Our starting design is a nanobody that sits against the helices of an HPt domain-containing protein from Pseudomonadota. Every structure here is predicted, and every statement about binding is inferred from those predictions, with nothing measured.

Here is the target: MYCVEELEQQPLIDSDQWGRLQSELGLEMLREFSLEFFEETREIWMVPNFNPFSFEEKAFKSMAHRSAGAAGTIGFKKLRYAFLCLEHTTVSDHTARALELMNTTFNETQQWVETTTQS

And here is the starting nanobody: EVQLVESGGGVVQPGGSLRLSCAASGFTFSDYYMYWYRQAAGIERELIASISNKGRINYVDSVKGRFTISRDNSENTMYLQMNSLRAEDTGLYYCAASSGIAGVFNRGYIDYWGQGTLVTVSS

Predicted starting complex, target first:
């Protein structure tokens, strides 16, 4: 779908936003809050037996929209876009693919943060 | 109507202690991230401590080891125990709340602010 192609073009990180946050919070604090974001997000999206079709469509879109907003505030640009894809393609034949892309992007983002912020 | 009401501010000598309280009403306290912000004269508000809805705690470096944030969900109250106070701790202390972690990264995502309580550390 068009969303898949656009996602692959997104940079993983908004480097201007990440740099601003690092300057404001310091690297250790930015790391700790980022790890909390990943935990919060995992608890929403990666629960056992997660079924996107068990949600009312409006509720699912709202869930994805909020996760996209949170990712955007931290500078997780590709992950934000992955959640926007979920918001726009949920409850369709493309939902499984969008979830897979989100999971892959989530793992890439977490790995980047852990690598970049280790001291 | 949502309210966050800080109390416990006052004048204290360097090395002293104060305990701030933030009484919350009008929302489901246990679902919210809670924050203490501090504003010194001529400076924008700065985050100093946060406590998530699940009890995860974070501090800025300048207060680690001296300040302790806590919450009592049964009393809808958040606390800040401030020990070993220094002159640079002087300022208005604000309670804040957000429905998710985005409030840490962008103050525009803070849903509710208190009025502030003044802490003065003077020699």
């Amino acid at each position: 779908m068009y969303c898949v192609e656009e996602l692959e073009q997104q940079p993983l990180i908004d480097s201007d936003q990440w740099g601003r946050l690092q300057s404001e919070l310091g690297l250790e604090m930015l790391r700790e809050f980022s790890l909390e974001f990943f935990e919060e997000t995992r608890e929403i999206w990666m629960v056992p037996n997660f079924n996107p079709f068990s949600f009312e469509e409006k509720a699912f879109k709202s869930m994805a929209h909020r996760s996209a907003g949170a990712a955007g505030t931290i500078g997780f640009k590709k992950l934000r876009y992955a959640f926007l894809c979920l918001e726009h393609t949920t409850v369709s034949d493309h939902t499984a693919r969008a979830l897979e892309l989100m999971n892959t992007t989530f793992n890439e983002t977490q790995q980047w943060v852990e690598t970049t912020t280790q001291s | 109507e949502v309210q966050l009401v800080e109390s416990g501010g006052g004048v204290v000598q360097p090395g002293g202690s104060l305990r701030l309280s933030c009484a919350a009403s009008g929302f489901t306290f246990s679902d919210y991230y809670m924050y203490w912000y501090r504003q010194a004269a001529g400076i924008e508000r700065e985050l100093i401590a946060s406590i998530s809805n699940k009890g995860r705690i974070n501090y800025v470096d300048s207060v680690k080891g001296r300040f302790t944030i806590s919450r009592d969900n049964s009393e809808n109250t958040m606390y800040l125990q401030m020990n070993s106070l220094r002159a640079e701790d002087t300022g208005l202390y604000y309670c804040a709340a957000s429905s998710g972690i985005a409030g840490v990264f962008n103050r525009g995502y803070i849903d509710y602010w208190g009025q502030g309580t003044l802490v003065t550390v003077s020699s």

Residues are numbered sequentially along each chain, not by an antibody scheme. The site has an oily patch and an acidic stretch. From the binder's CDR3 loop, Ile101, Val104 and Phe105 gather around the target's Phe33, while Ala102, Asn106 and Tyr109 lie along the target helix carrying Ala70 and Thr73. The binder's Tyr33 in CDR1, with Lys54 and Arg56 in CDR2, faces the target's Glu36, Glu39, Glu40 and Glu43. We build each mutant on the running best and compare the two.

## G100T

We begin in CDR3, where the binder's Gly100 only grazes the target's Glu40. With threonine here, the mutant ranks far higher and becomes the running best.

Thr100 forms a hydrogen bond to Glu40, although the binder's Tyr33 loses its hold on the target's Glu36. The new bond probably contributes, and replacing a flexible glycine may also steady the loop.

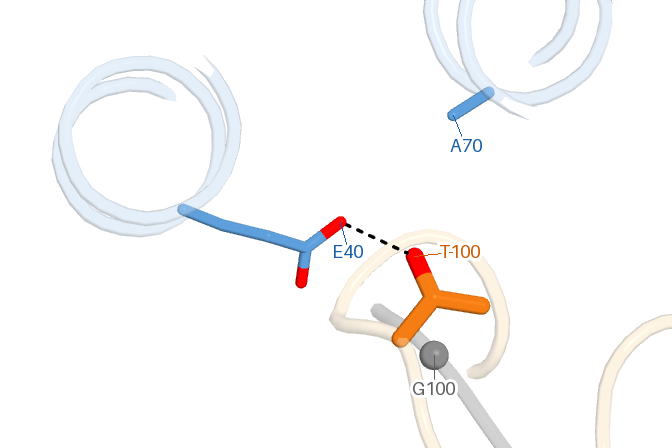
G100T beside the target's Glu40 and Ala70, with the old side chain in gray, the new one in orange and target residues in blue. Here and below, any dashes link polar atoms that lie close in one sampled model; the discussion ignores those that don't recur across predictions.

## V104M

Further along CDR3, Val104 rests against the target's Phe33. Substituting methionine is predicted to be very harmful, so valine stays.

The mutant has no reliable placement on the target, leaving us no new contacts to inspect. Both side chains are hydrophobic, so the trouble may be shape: methionine is longer and more flexible.

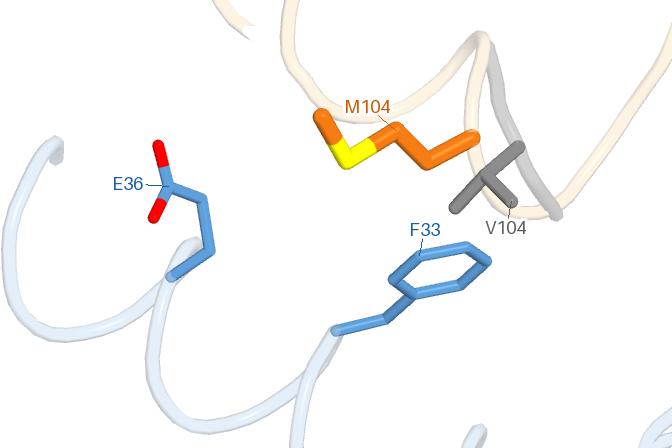
V104M with the target's Phe33 and Glu36.

## Y109I

In the running best, Tyr109 of CDR3 lies across the target's Gly69 and Thr73 and hydrogen-bonds to the Gly69 backbone. The isoleucine mutant scores below it and is set aside.

Ile109 only brushes Thr73, and the Gly69 contacts disappear, though the binder's Tyr33 regains contact with the target's Glu36. Isoleucine has neither a broad ring nor a hydroxyl, which likely explains the loss.

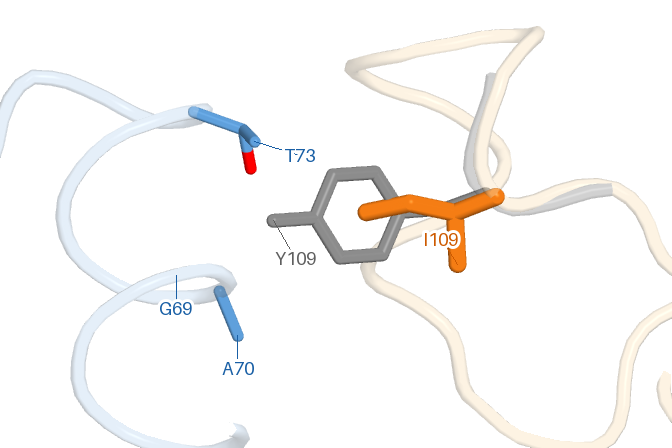
Y109I alongside the target's Gly69, Ala70 and Thr73.

## N58T

Now to CDR2, where Asn58 leans on the target's Phe33. We substitute threonine, another small polar residue. The mutant ranks far lower, and we keep asparagine.

No dependable arrangement of the complex emerges. Threonine branches close to the backbone and might fit poorly beside the ring, but that is a guess.

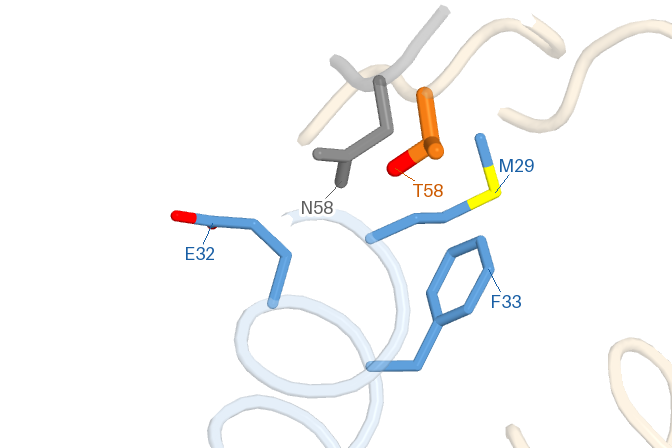
N58T with the target's Met29, Glu32 and Phe33.

## R56K

Arg56, also in CDR2, currently forms salt bridges with the target's Glu32 and Glu36 and lies against the latter. The substitution to lysine is predicted to be harmless, with no clear gain, so the running best keeps arginine.

Lys56 preserves those salt bridges and rests against both glutamates. What seems to matter is a positive charge on a long side chain, which either residue supplies.

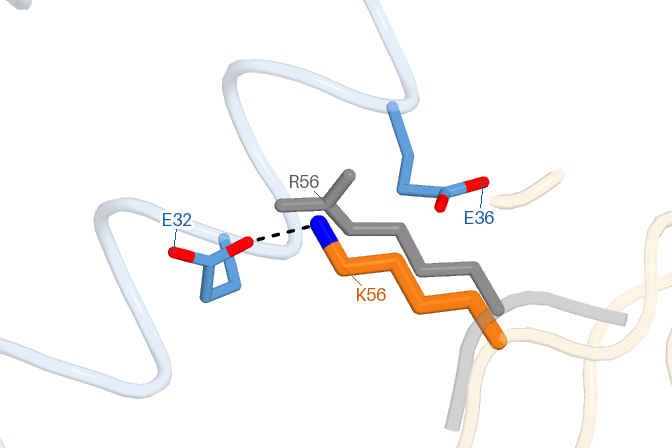
R56K next to the target's Glu32 and Glu36.

## Y59R

Tyr59, at the end of CDR2, makes only glancing contact with the target's Met29. With arginine in its place, the mutant scores far below the running best and is dropped.

Arg59 is just as peripheral, but things change around it. The binder's Leu47 and Ser50 lose contact with the target's Phe33, and the binder's Val60 leaves Met29. Meanwhile, binder Tyr33 gains contact with target Glu36, and binder Lys54 gains a salt bridge to target Glu39. Perhaps the tyrosine supports the neighboring binder surface that meets the oily patch.

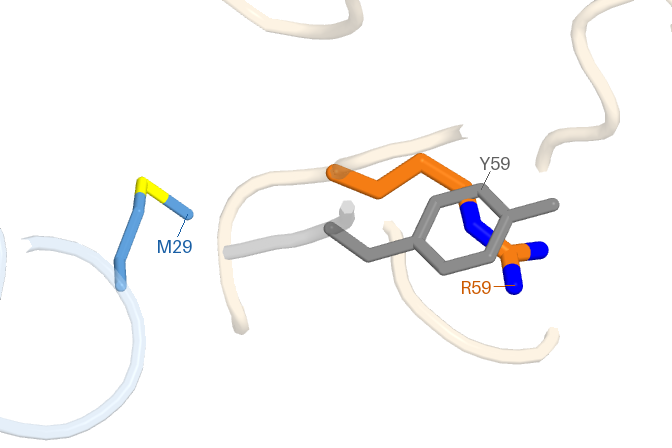
Y59R and the target's Met29.

## I101H

Back in CDR3, Ile101 nestles among the target's Phe33, Glu36 and Phe37, with its backbone hydrogen-bonded to Glu40. Histidine here is predicted to be very harmful, and isoleucine remains.

The prediction cannot settle on how this mutant sits. A polar ring is plausibly a poor replacement for an aliphatic side chain next to the target's phenylalanines.

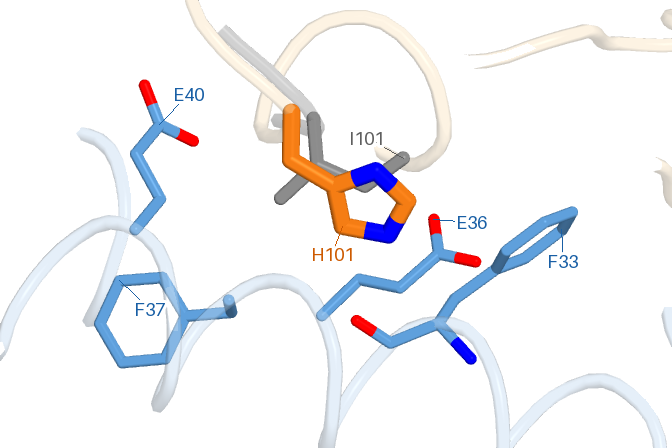
I101H among the target's Phe33, Glu36, Phe37 and Glu40.

## F105R

The ring of Phe105, in CDR3, is surrounded by the target's Leu21, Leu25, Leu30, Phe33, Thr73 and Ile74. We substitute arginine, and the mutant ranks far lower, leaving the running best unchanged.

There is no trustworthy model of its contacts. Although the target is acidic nearby, this pocket is largely hydrocarbon, and burying a charge in it is probably costly.

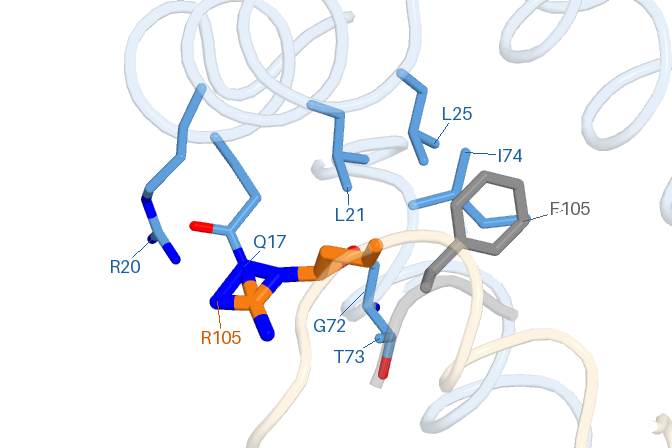
F105R with the target's Gln17, Arg20, Leu21, Leu25, Gly72, Thr73 and Ile74.

## Y109D

We return to the binder's Tyr109, which covers the target's Gly69 and Thr73 and bonds to the Gly69 backbone, and try aspartate. This mutant scores far below the running best, so tyrosine stays.

Its position on the target is uncertain. Like isoleucine, aspartate lacks tyrosine's ring and reach, and bringing a negative charge toward an acidic target may add to the penalty.

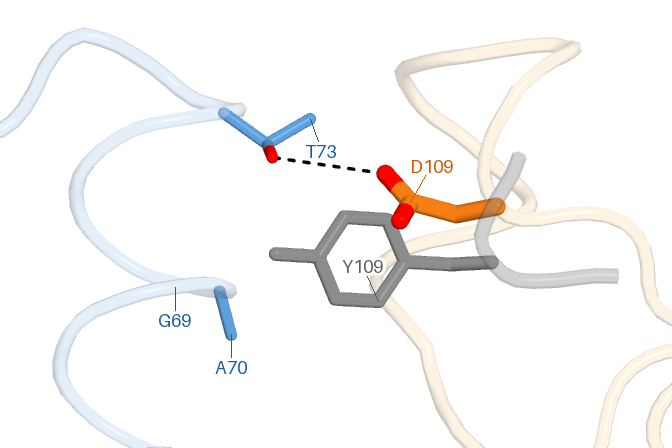
Y109D beside the target's Gly69, Ala70 and Thr73.

## S52H

Ser52 in CDR2 only just reaches the target's Glu36. The substitution to histidine is predicted to be harmful, and we do not carry it forward.

His52 does press against Glu36 and hydrogen-bond to it. But in the binder's framework, Val60 loses contact with the target's Met29, and Lys64 loses its salt bridge to the target's Glu28. The larger side chain may nudge the nanobody so that a local gain costs more elsewhere.

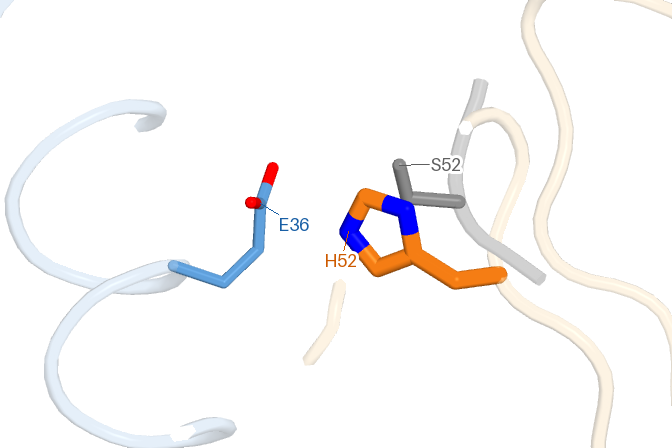
S52H and the target's Glu36.

## I101W

Next we put tryptophan in place of the binder's Ile101, which touches the target's Phe33, Glu36 and Phe37 and bonds through its backbone to Glu40. The mutant ranks far lower and is discarded.

No convincing bound structure is predicted. Tryptophan offers plenty of hydrophobic surface, so, taken with histidine, it suggests that this space is poorly shaped for a rigid ring.

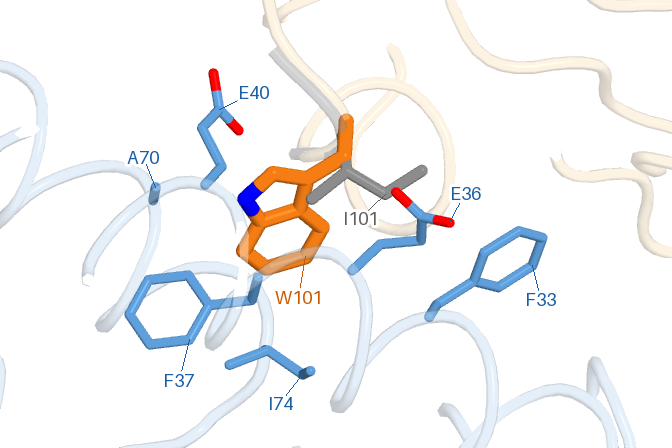
I101W with the target's Phe33, Glu36, Phe37, Glu40, Ala70 and Ile74.

## Y33K

In CDR1, the binder's Tyr33 hydrogen-bonds to the target's Glu40. Substituting lysine is predicted to be helpful, and Y33K joins G100T in the running best.

Lys33 lies along the target's Glu36 and forms salt bridges with both Glu36 and Glu40. The binder's Arg56 gives up its contacts with Glu36, while its Ala102 picks up the target's Thr73. A positive charge between neighboring glutamates likely suits this stretch better than a neutral hydroxyl does.

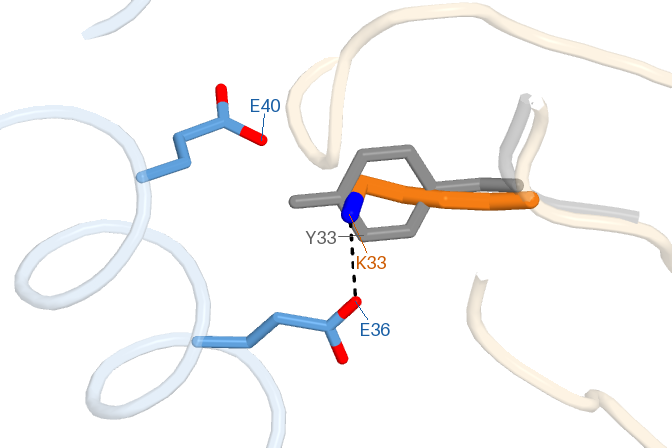
Y33K next to the target's Glu36 and Glu40.

## I101V

The binder's Ile101 still sits against the target's Phe33, Glu36 and Phe37, with its backbone bonded to Glu40. We substitute valine, one carbon smaller. The mutant scores above the running best and takes its place.

Val101 keeps all those interactions and now also rests against Glu40. Elsewhere, the binder's Val104 reaches the target's Leu25, and the binder's Arg56 gains a salt bridge to target Glu32 and contact with Glu36. Given how the rings fared, the space seems tight, and a smaller aliphatic group may let the surfaces settle together.

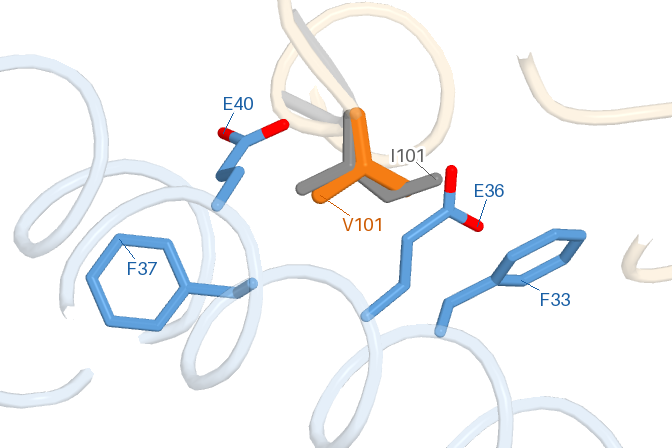
I101V among the target's Phe33, Glu36, Phe37 and Glu40.

## S99E

Ser99 in CDR3 has only marginal contact with the target's Glu40. With glutamate here, the mutant ranks about level with the running best, and serine is retained.

Glu99 likewise only skims Glu40. The position is probably peripheral enough to tolerate a negative charge.

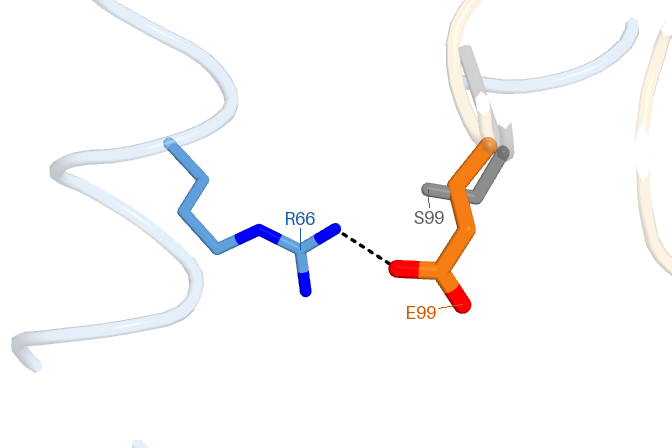
S99E and the target's Arg66.

## F105S

The binder's Phe105 occupies the pocket formed by the target's Leu21, Leu25, Leu30, Phe33, Thr73 and Ile74. The substitution to serine is predicted to be very harmful, so phenylalanine stays.

The mutant cannot be placed with any certainty. Serine would presumably leave the pocket mostly empty, and, like arginine, it puts a polar group where a hydrophobic ring was.

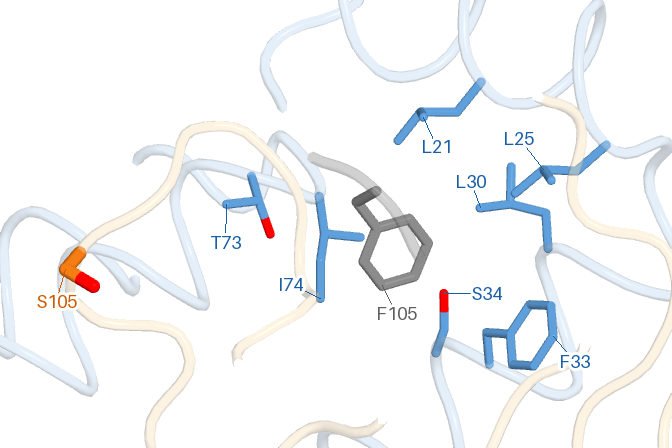
F105S, laid onto the earlier design's pose, with the target's Leu21, Leu25, Leu30, Phe33, Ser34, Thr73 and Ile74.

## What this target wants

The best design overall carries G100T, Y33K and I101V. It ranks far higher than the start, and its interface is predicted with confidence.

Here is its sequence: EVQLVESGGGVVQPGGSLRLSCAASGFTFSDYKMYWYRQAAGIERELIASISNKGRINYVDSVKGRFTISRDNSENTMYLQMNSLRAEDTGLYYCAASSTVAGVFNRGYIDYWGQGTLVTVSS

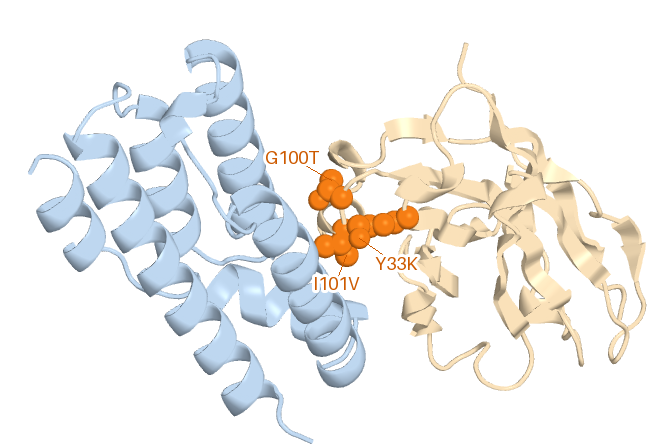
The whole final complex, with the target in pale blue, the binder in pale orange and the side chains from Y33K, G100T and I101V as orange spheres.

So what do the predictions favor? On the oily patch around the target's Phe33, they favor hydrophobic CDR3 side chains of particular sizes: a phenylalanine ring at binder position 105 and compact valines at 101 and 104. Beside that core, they favor keeping the binder's Asn58 against Phe33, and its Tyr109 over the target's Gly69 and Thr73.

Along the target's glutamates, they favor positive charges and hydrogen-bond donors. On the binder, that means lysine at 33, threonine at 100, and either arginine or lysine at 56. Its Lys54 and Lys64 add modelled salt bridges, though neither is varied here.

The predictions disfavor polar or charged residues at binder position 105, rings at 101, methionine at 104, threonine at 58, and shorter, nonaromatic replacements at 109. They also favor leaving the binder's Ser52 and Tyr59 alone: these residues hardly meet the target, yet the substitutions tried there cost contacts elsewhere in the interface.